# Side-chain replacements in a minibinder for a PTS EIIA protein

The target is a PTS EIIA type-2 domain-containing protein from Companilactobacillus: MEILDLLNKNQMDFNIDAKSQIEVIRDMAQMFLKDGVITDVDKYVESVMEREKTGTTGVGEGIAIPHGKANVVKTSSIAFAKLNTPVEWDALDGKKVSMVFMLSIPGGSESKEHLRVLSLLAQSLMDDDVIDALKVAETKDDIINIFKDKEITE

The starting binder has 69 residues: MTVQERFEARRRANYTSGRKAMKDFIKVQKPLANTPELKEAYYEGVYNLLEGMPEGHKQLLAEAAAEAQ

Here is the predicted structure of the unmutated complex.
């Protein structure tokens, strides 16, 4: 399983105008709803906000990785957004968030799948070249190529 | 140095340390994870390091709140 197995162009948006963390998460959940990944936006957002209570998903460098495991999730998936205005996320490095990778996890899935998906994202985000490329990315193809190049060299 | 500046310095240090620990773990352990069992252990290690950073952050916030009283 690779990041590009879960992330596709239908689940990317470079023009999110939300002004708060929960608004960002809700807007991104709409992408999951439209693509059939989840069946209920409110229940999915509730699961993500419940996870946020246990510890920030603002992992630094302007990036957050909110995630939710719920029965309304039909498939494991990753959505990506660039925010037009940075949003407060109580991030580990104190910076506001401008890029978000949101993960959906089916409620009946094994915990190993949860671990694997989050670890793949964390591994990629520990590469400074990936961070630098994400910051200057302007198109959905730019995002795809970043992770495609990582898979080739890994 | 103000209370806020000390908190910010500690937050940055916690972040930098956690990021370095994860980078070091990946550098050493990823090439060695060459069986399904070793890959599962590797992913668990990355996940545990990822989840440990928010715990340190929460501790720093709690200490800052106590100092403000």
């Amino acid at each position: 399983m690779e990041i590009l197995d879960l992330l596709n162009k239908n689940q990317m948006d470079f023009n999110i105008d939300a002004k708060s963390q929960i608004e960002v998460i809700r807007d991104m959940a709409q992408m999951f709803l439209k693509d059939g990944v989840i069946t209920d936006v409110d229940k999915y957002v509730e699961s993500v906000m419940e996870r946020e209570k246990t510890g920030t998903t603002g992992v630094g460098e302007g990036i957050a990785i909110p995630h939710g495991k719920a029965n309304v999730v039909k498939t494991s998936s990753i959505a990506f957004a660039k925010l037009n205005t940075p949003v407060e996320w109580d991030a580990l490095d104190g910076k506001k968030v401008s890029m978000v990778f949101m993960l959906s996890i089916p409620g009946g899935s094994e915990s190993k799948e949860h671990l694997r998906v989050l670890s793949l994202l964390a591994q990629s985000l520990m590469d400074d070249d990936v961070i630098d490329a994400l910051k200057v990315a302007e198109t959905k193809d730019d995002i795809i190529n970043i992770f495609k190049d990582k898979e080739i060299t890994e | 140095m103000t209370v806020q500046e000390r908190f910010e310095a500690r937050r940055r240090a916690n972040y930098t340390s956690g990021r370095k620990a994860m980078k070091d773990f990946i550098k050493v352990q990823k090439p060695l994870a060459n069986t399904p069992e070793l890959k599962e252990a590797y992913y668990e290690g990355v996940y545990n390091l990822l989840e440990g950073m928010p715990e340190g952050h929460k501790q720093l916030l709690a200490e800052a709140a106590a100092e403000a009283q």

Two binder helices cover a site formed by the target's helical stretch from K112 to D128 and its loops around G55, E61 and D90 to G94. Below, target residues are labelled as such, and all others belong to the binder. Every structure and outcome is computed rather than measured.

## K23F/L61I

How does K23F/L61I alter the way the binder recognises the target?

Prediction: Recognition worsens greatly. In the starting design, K23 on helix 1 lies against target M126 and forms a salt bridge with target D128, while L61 on helix 2 grazes target D90. Losing the charge pair may hurt, but the variant cannot be placed reliably, and neither replacement is isolated. The start remains the running best.

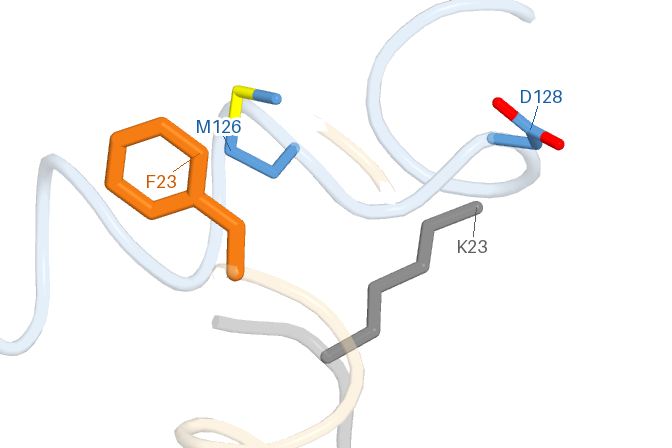
K23F beside target M126 and D128, with the old side chain gray, the new one orange and target residues blue. The close-ups each come from a single predicted structure, whose polar contacts are dashed; a bond that most other predictions lack is treated as absent in the text.

## Y43W/V46D

Would Y43W/V46D be preferred over the running best for engaging the target?

Prediction: No, the running best binds far better. On helix 2, Y43 rests against target R116, S119 and L120, and V46 meets target S119. The variant has no dependable modelled position. Tryptophan may crowd the target helix, or aspartate may bury an unpaired charge.

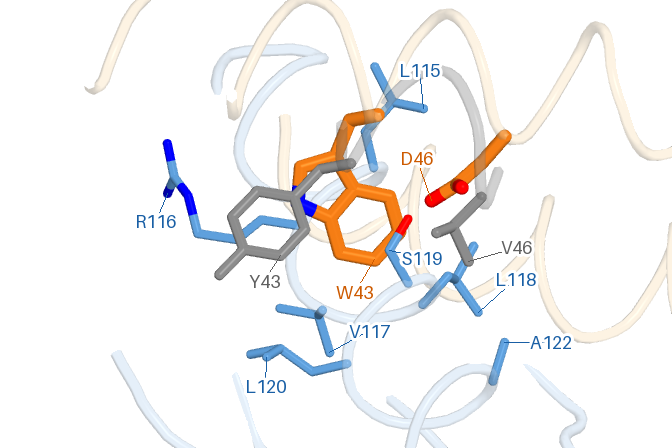
Y43W/V46D laid onto the earlier design's pose, with target residues including R116, S119 and L120.

## L61K

Any binding penalty from L61K?

Prediction: None; it's a large bonus. Where leucine only brushes target D90, lysine lies along it and forms a salt bridge. This charge pairing probably explains the gain, which comes even though K58 loses a hydrogen bond to the backbone of target T54. L61K is carried forward.

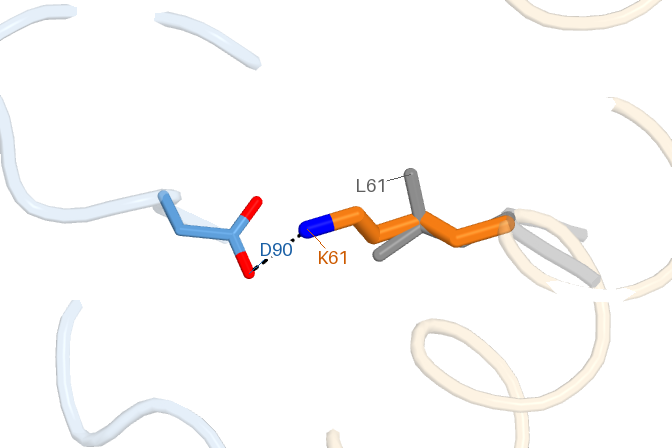
L61K beside target D90.

## Y15E/M22Y

Is the effect of Y15E/M22Y on interface affinity enhancing, neutral or detrimental?

Prediction: Strongly detrimental. On helix 1, E15 still touches target L92 and D93 but loses tyrosine's contact with target G60 and hydrogen bond to target E61. Y22 reaches target A122 as well as M126, while R19 and K30 lose their salt bridges. An acid among acidic target loops, or extra bulk at position 22, could be responsible.

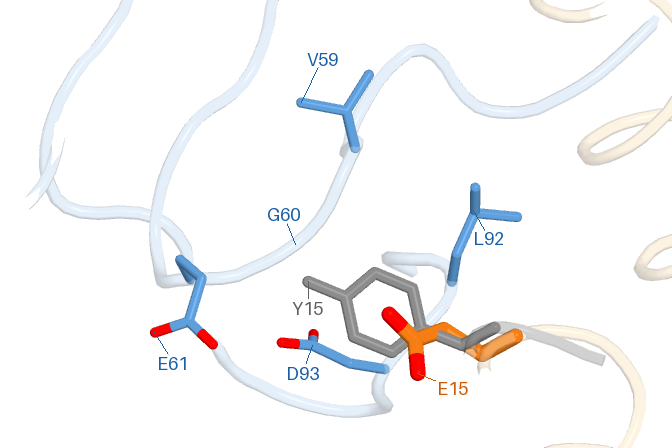
Y15E among target G60, E61, L92 and D93.

## R11L/K58I

Judge the R11L/K58I variant: does binding to the target drop?

Prediction: Yes, it drops sharply. R11 on helix 1 spans target L92, D93 and G94, of which leucine reaches only D93. On helix 2, K58 hydrogen-bonds to the backbone of target K53, whereas isoleucine merely skims target T54 and G55. Both replacements shorten a side chain and remove a positive charge, so either may be costly.

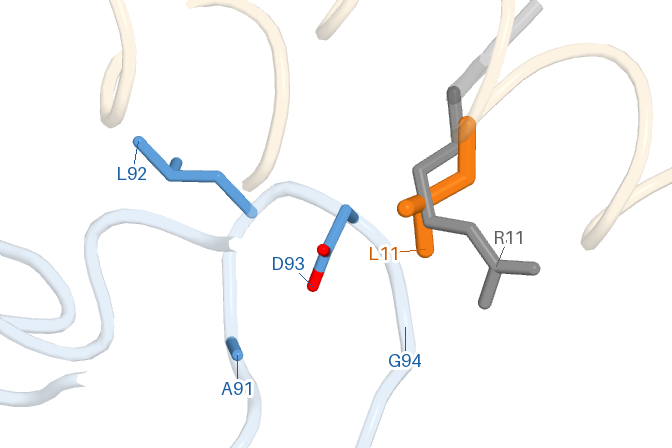
R11L beside the target loop from A91 to G94.

## V46I/H57L

How does V46I/H57L alter recognition of the target?

Prediction: Recognition is essentially unchanged. I46 keeps target S119 and adds target Q123. On the same helix, L57 stays against target L92 but loses histidine's hydrogen bonds to target D90, which now pairs with R11. Gains and losses may cancel, and neither replacement is kept.

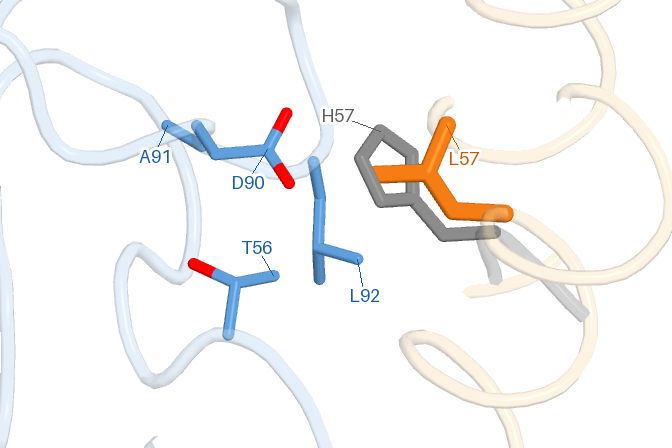
H57L near target T56, D90, A91 and L92.

## Y43L

Would the Y43L variant be preferred over the running best?

Prediction: No; neither binds appreciably better. Like tyrosine, leucine meets target R116, S119 and L120, and the backbone hydrogen bond to target S119 survives. The aromatic ring therefore seems dispensable. The running best stays as it is.

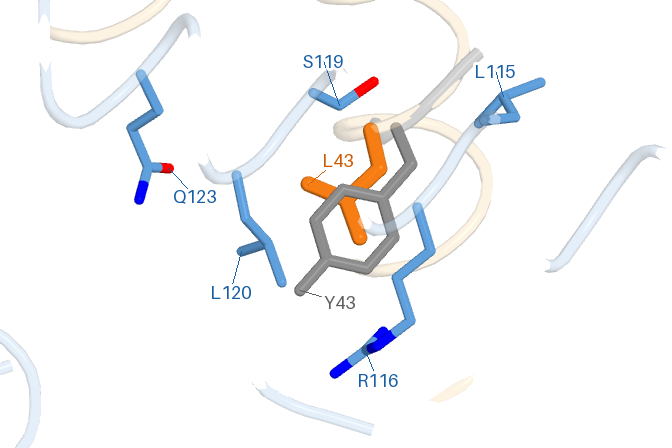
Y43L with target L115, R116, S119, L120 and Q123.

## V46S/K61R

Any binding penalty from V46S/K61R?

Prediction: Yes, a penalty. S46 trades valine's nonpolar contact with target S119 for a hydrogen bond, while R61 preserves the salt bridge to target D90. Elsewhere, Y15 loses its hydrogen bond to target E61. Serine's new bond may not repay the lost packing, although arginine cannot be ruled out as the cause.

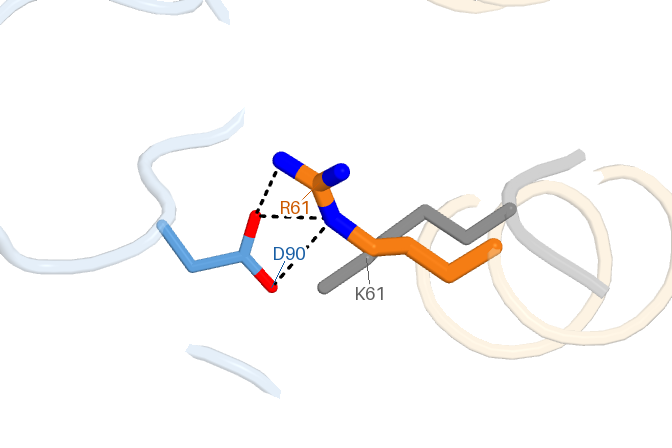
K61R beside target D90.

## M22L/Y43L

How should the effect of M22L/Y43L on affinity be classified: enhancing, neutral or detrimental?

Prediction: Enhancing. L22 touches target M126 as methionine does, and L43 stays against target R116 and S119. Since Y43L alone is neutral, the gain points to M22L, by itself or together with L43. The less flexible leucine may fit better, though the contacts show no clear reason. Both replacements join L61K in the running best.

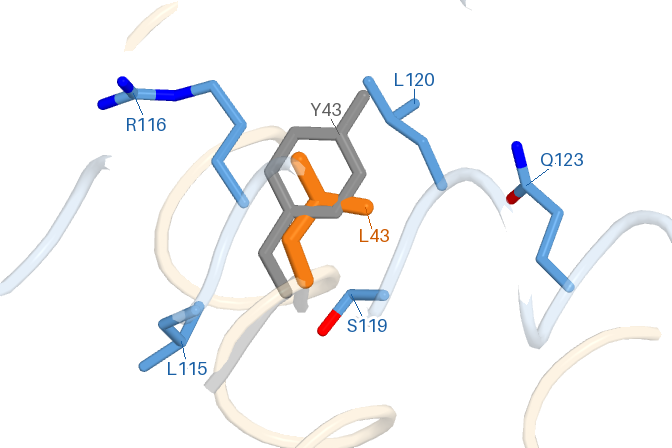
Y43L and the target helix around R116, S119 and L120.

## R12D/P54I

Judge the R12D/P54I variant: does binding drop?

Prediction: No, it climbs. On helix 1, R12 has no steady partner, and D12 only grazes target D93. On helix 2, P54 touches target G55 and T56, while isoleucine bridges target G55 and L92. Hydrophobic contact with that leucine, or removing a proline from a helix, could help, but R12D may also contribute. Both are carried forward.

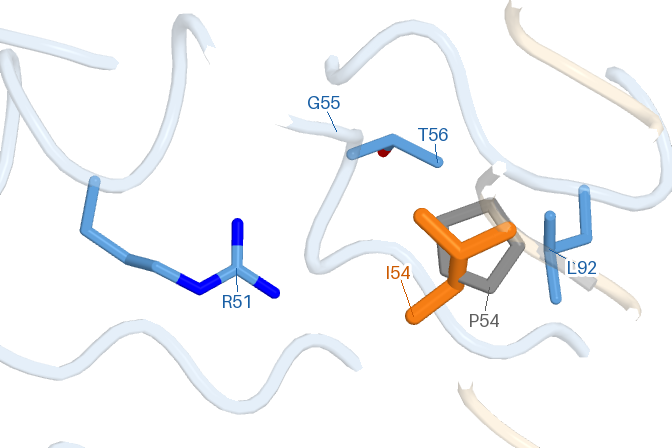
P54I with target R51, G55, T56 and L92.

## Y47F/H57M

How does Y47F/H57M change the way the binder recognises the target?

Prediction: Recognition stays about the same. F47 retains tyrosine's contacts with target L115 and L118, suggesting that these leucines have little use for the hydroxyl. M57 keeps target L92 but gives up target T56 and D90, and E51 loses its salt bridge to target R51. These losses show no evident cost, but the variant is not adopted.

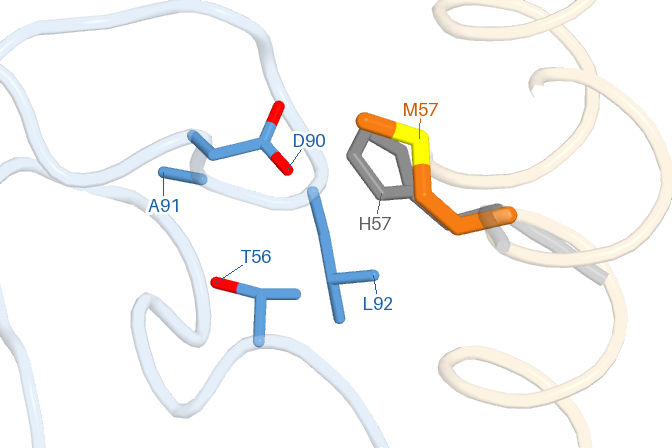
H57M near target T56, D90, A91 and L92.

## K39R/Y42F

Would K39R/Y42F be preferred over the running best for engaging the target?

Prediction: No; the two bind about equally. Position 39 on helix 2 makes no lasting target contact with either side chain. F42 still leans on target Q123 but lacks tyrosine's hydrogen bond to it. K30 now supplies one, which may compensate.

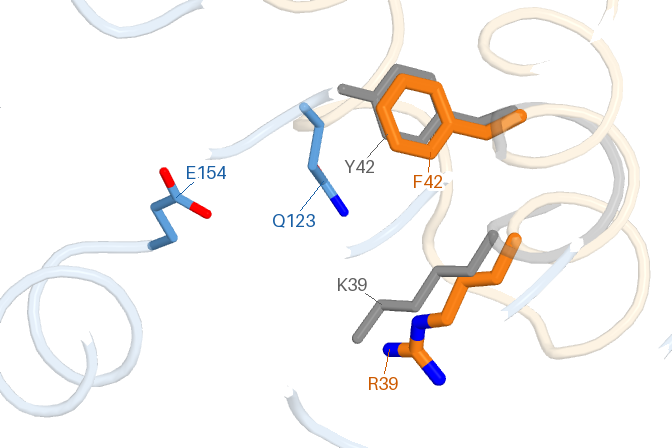
Y42F and K39R with target Q123 and E154.

## Y15N

Any binding penalty from Y15N?

Prediction: None, and no bonus either. Asparagine keeps target L92 and D93 and loses target G60 and E61, just as glutamate does in Y15E/M22Y. R19 again loses its salt bridge to target D128. That earlier drop thus more likely reflects the negative charge or M22Y than the missing ring. Y15 stays.

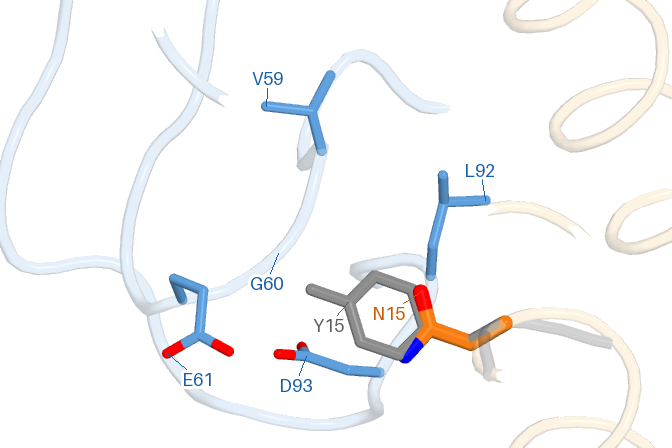
Y15N among target G60, E61, L92 and D93.

## Y42Q/H57Y

Is Y42Q/H57Y enhancing, neutral or detrimental for interface affinity?

Prediction: Neutral. Q42 hydrogen-bonds to target Q123 without the ring's broader contact. Y57 covers target T56, D90 and L92 as histidine does, keeping a hydrogen bond to the aspartate's side chain but not its backbone. Each seems an adequate substitute, and the running best is unchanged.

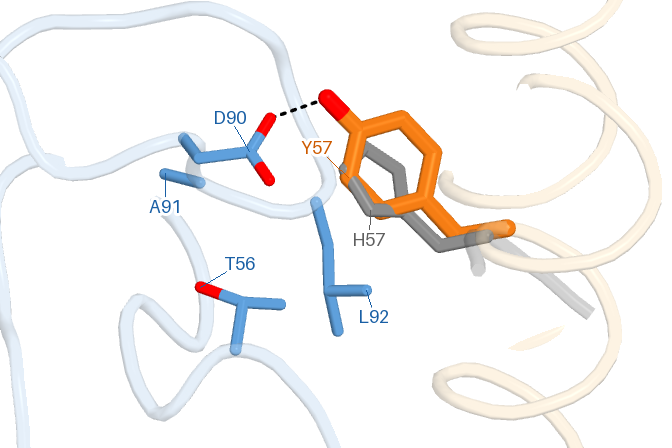
H57Y near target T56, D90, A91 and L92.

## R19A/I26V

Judge R19A/I26V: does binding to the target drop?

Prediction: No, it holds steady. On helix 1, alanine gives up R19's salt bridge to target D128 and hydrogen bond to the backbone of target L125. The smaller V26 keeps target Q123 but no longer reaches target M126. The contacts do not explain this tolerance, and neither replacement is kept.

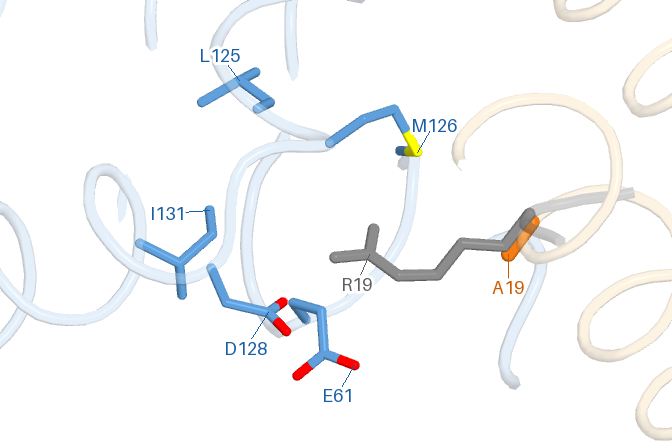
R19A with target E61, L125, M126 and D128.

## H57F

How does H57F alter recognition of the target?

Prediction: Recognition is about unchanged. Phenylalanine covers target T56, D90 and L92 and adds target A91, but cannot make histidine's hydrogen bonds. As the other replacements here also suggest, covering target L92 may be enough. H57 stays.

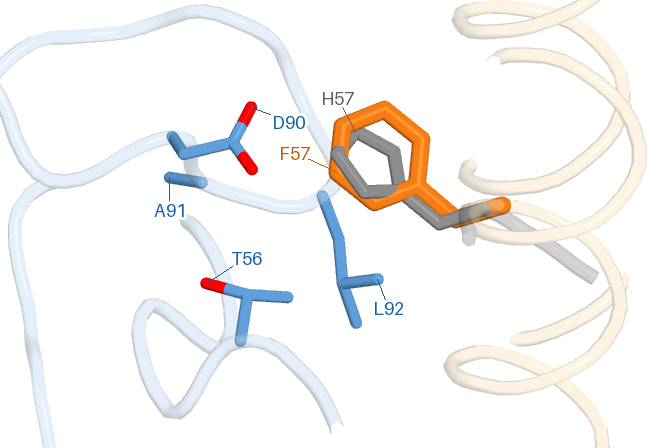
H57F near target T56, D90, A91 and L92.

## Y15R/R19L

Would the Y15R/R19L variant be preferred over the running best?

Prediction: No, the running best binds better. R15 keeps target L92 and D93 and bonds to the backbone of target V59, but loses target G60 and E61. L19 retains only target M126. Each position tolerates another replacement, so the cost may come from these particular side chains or from changing both neighbours together.

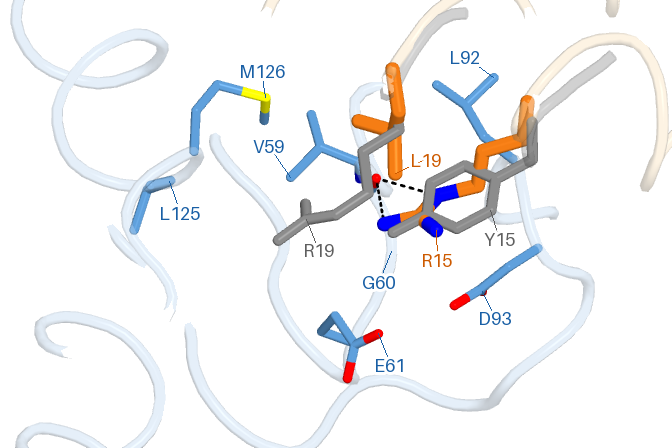
Y15R/R19L with target residues including V59, E61, L92, D93 and M126.

## R12D/M22L/Y43L/P54I/L61K

The overall best, predicted to bind far better than the start, is: MTVQERFEARRDANYTSGRKALKDFIKVQKPLANTPELKEAYLEGVYNLLEGMIEGHKQLKAEAAAEAQ

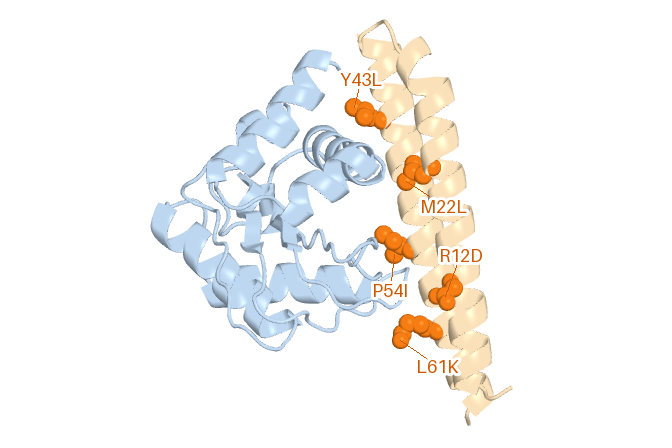
The final complex, with the target pale blue, the binder pale orange and side chains that differ from the start as orange spheres.

At the target's loops, the predictions most clearly favor lysine at binder position 61, paired with target D90. They also favor I54 against target L92, seen together with D12, and keeping the long, positive R11 and K58. Along the target helix, they favor nonpolar contact from L22, L43, V46 and a ring at 47, with K23 facing target D128.

Positions 39, 42 and 57 appear tolerant, and 15, 19 and 26 can accept smaller side chains. The predictions disfavor variants that put an acid at 15 with a bulky ring at 22, make 46 polar or charged, combine R15 with L19, or exchange the positive side chains at 11, 23 and 58 for hydrophobic ones. All these cautions come from paired replacements, so each position's share remains uncertain.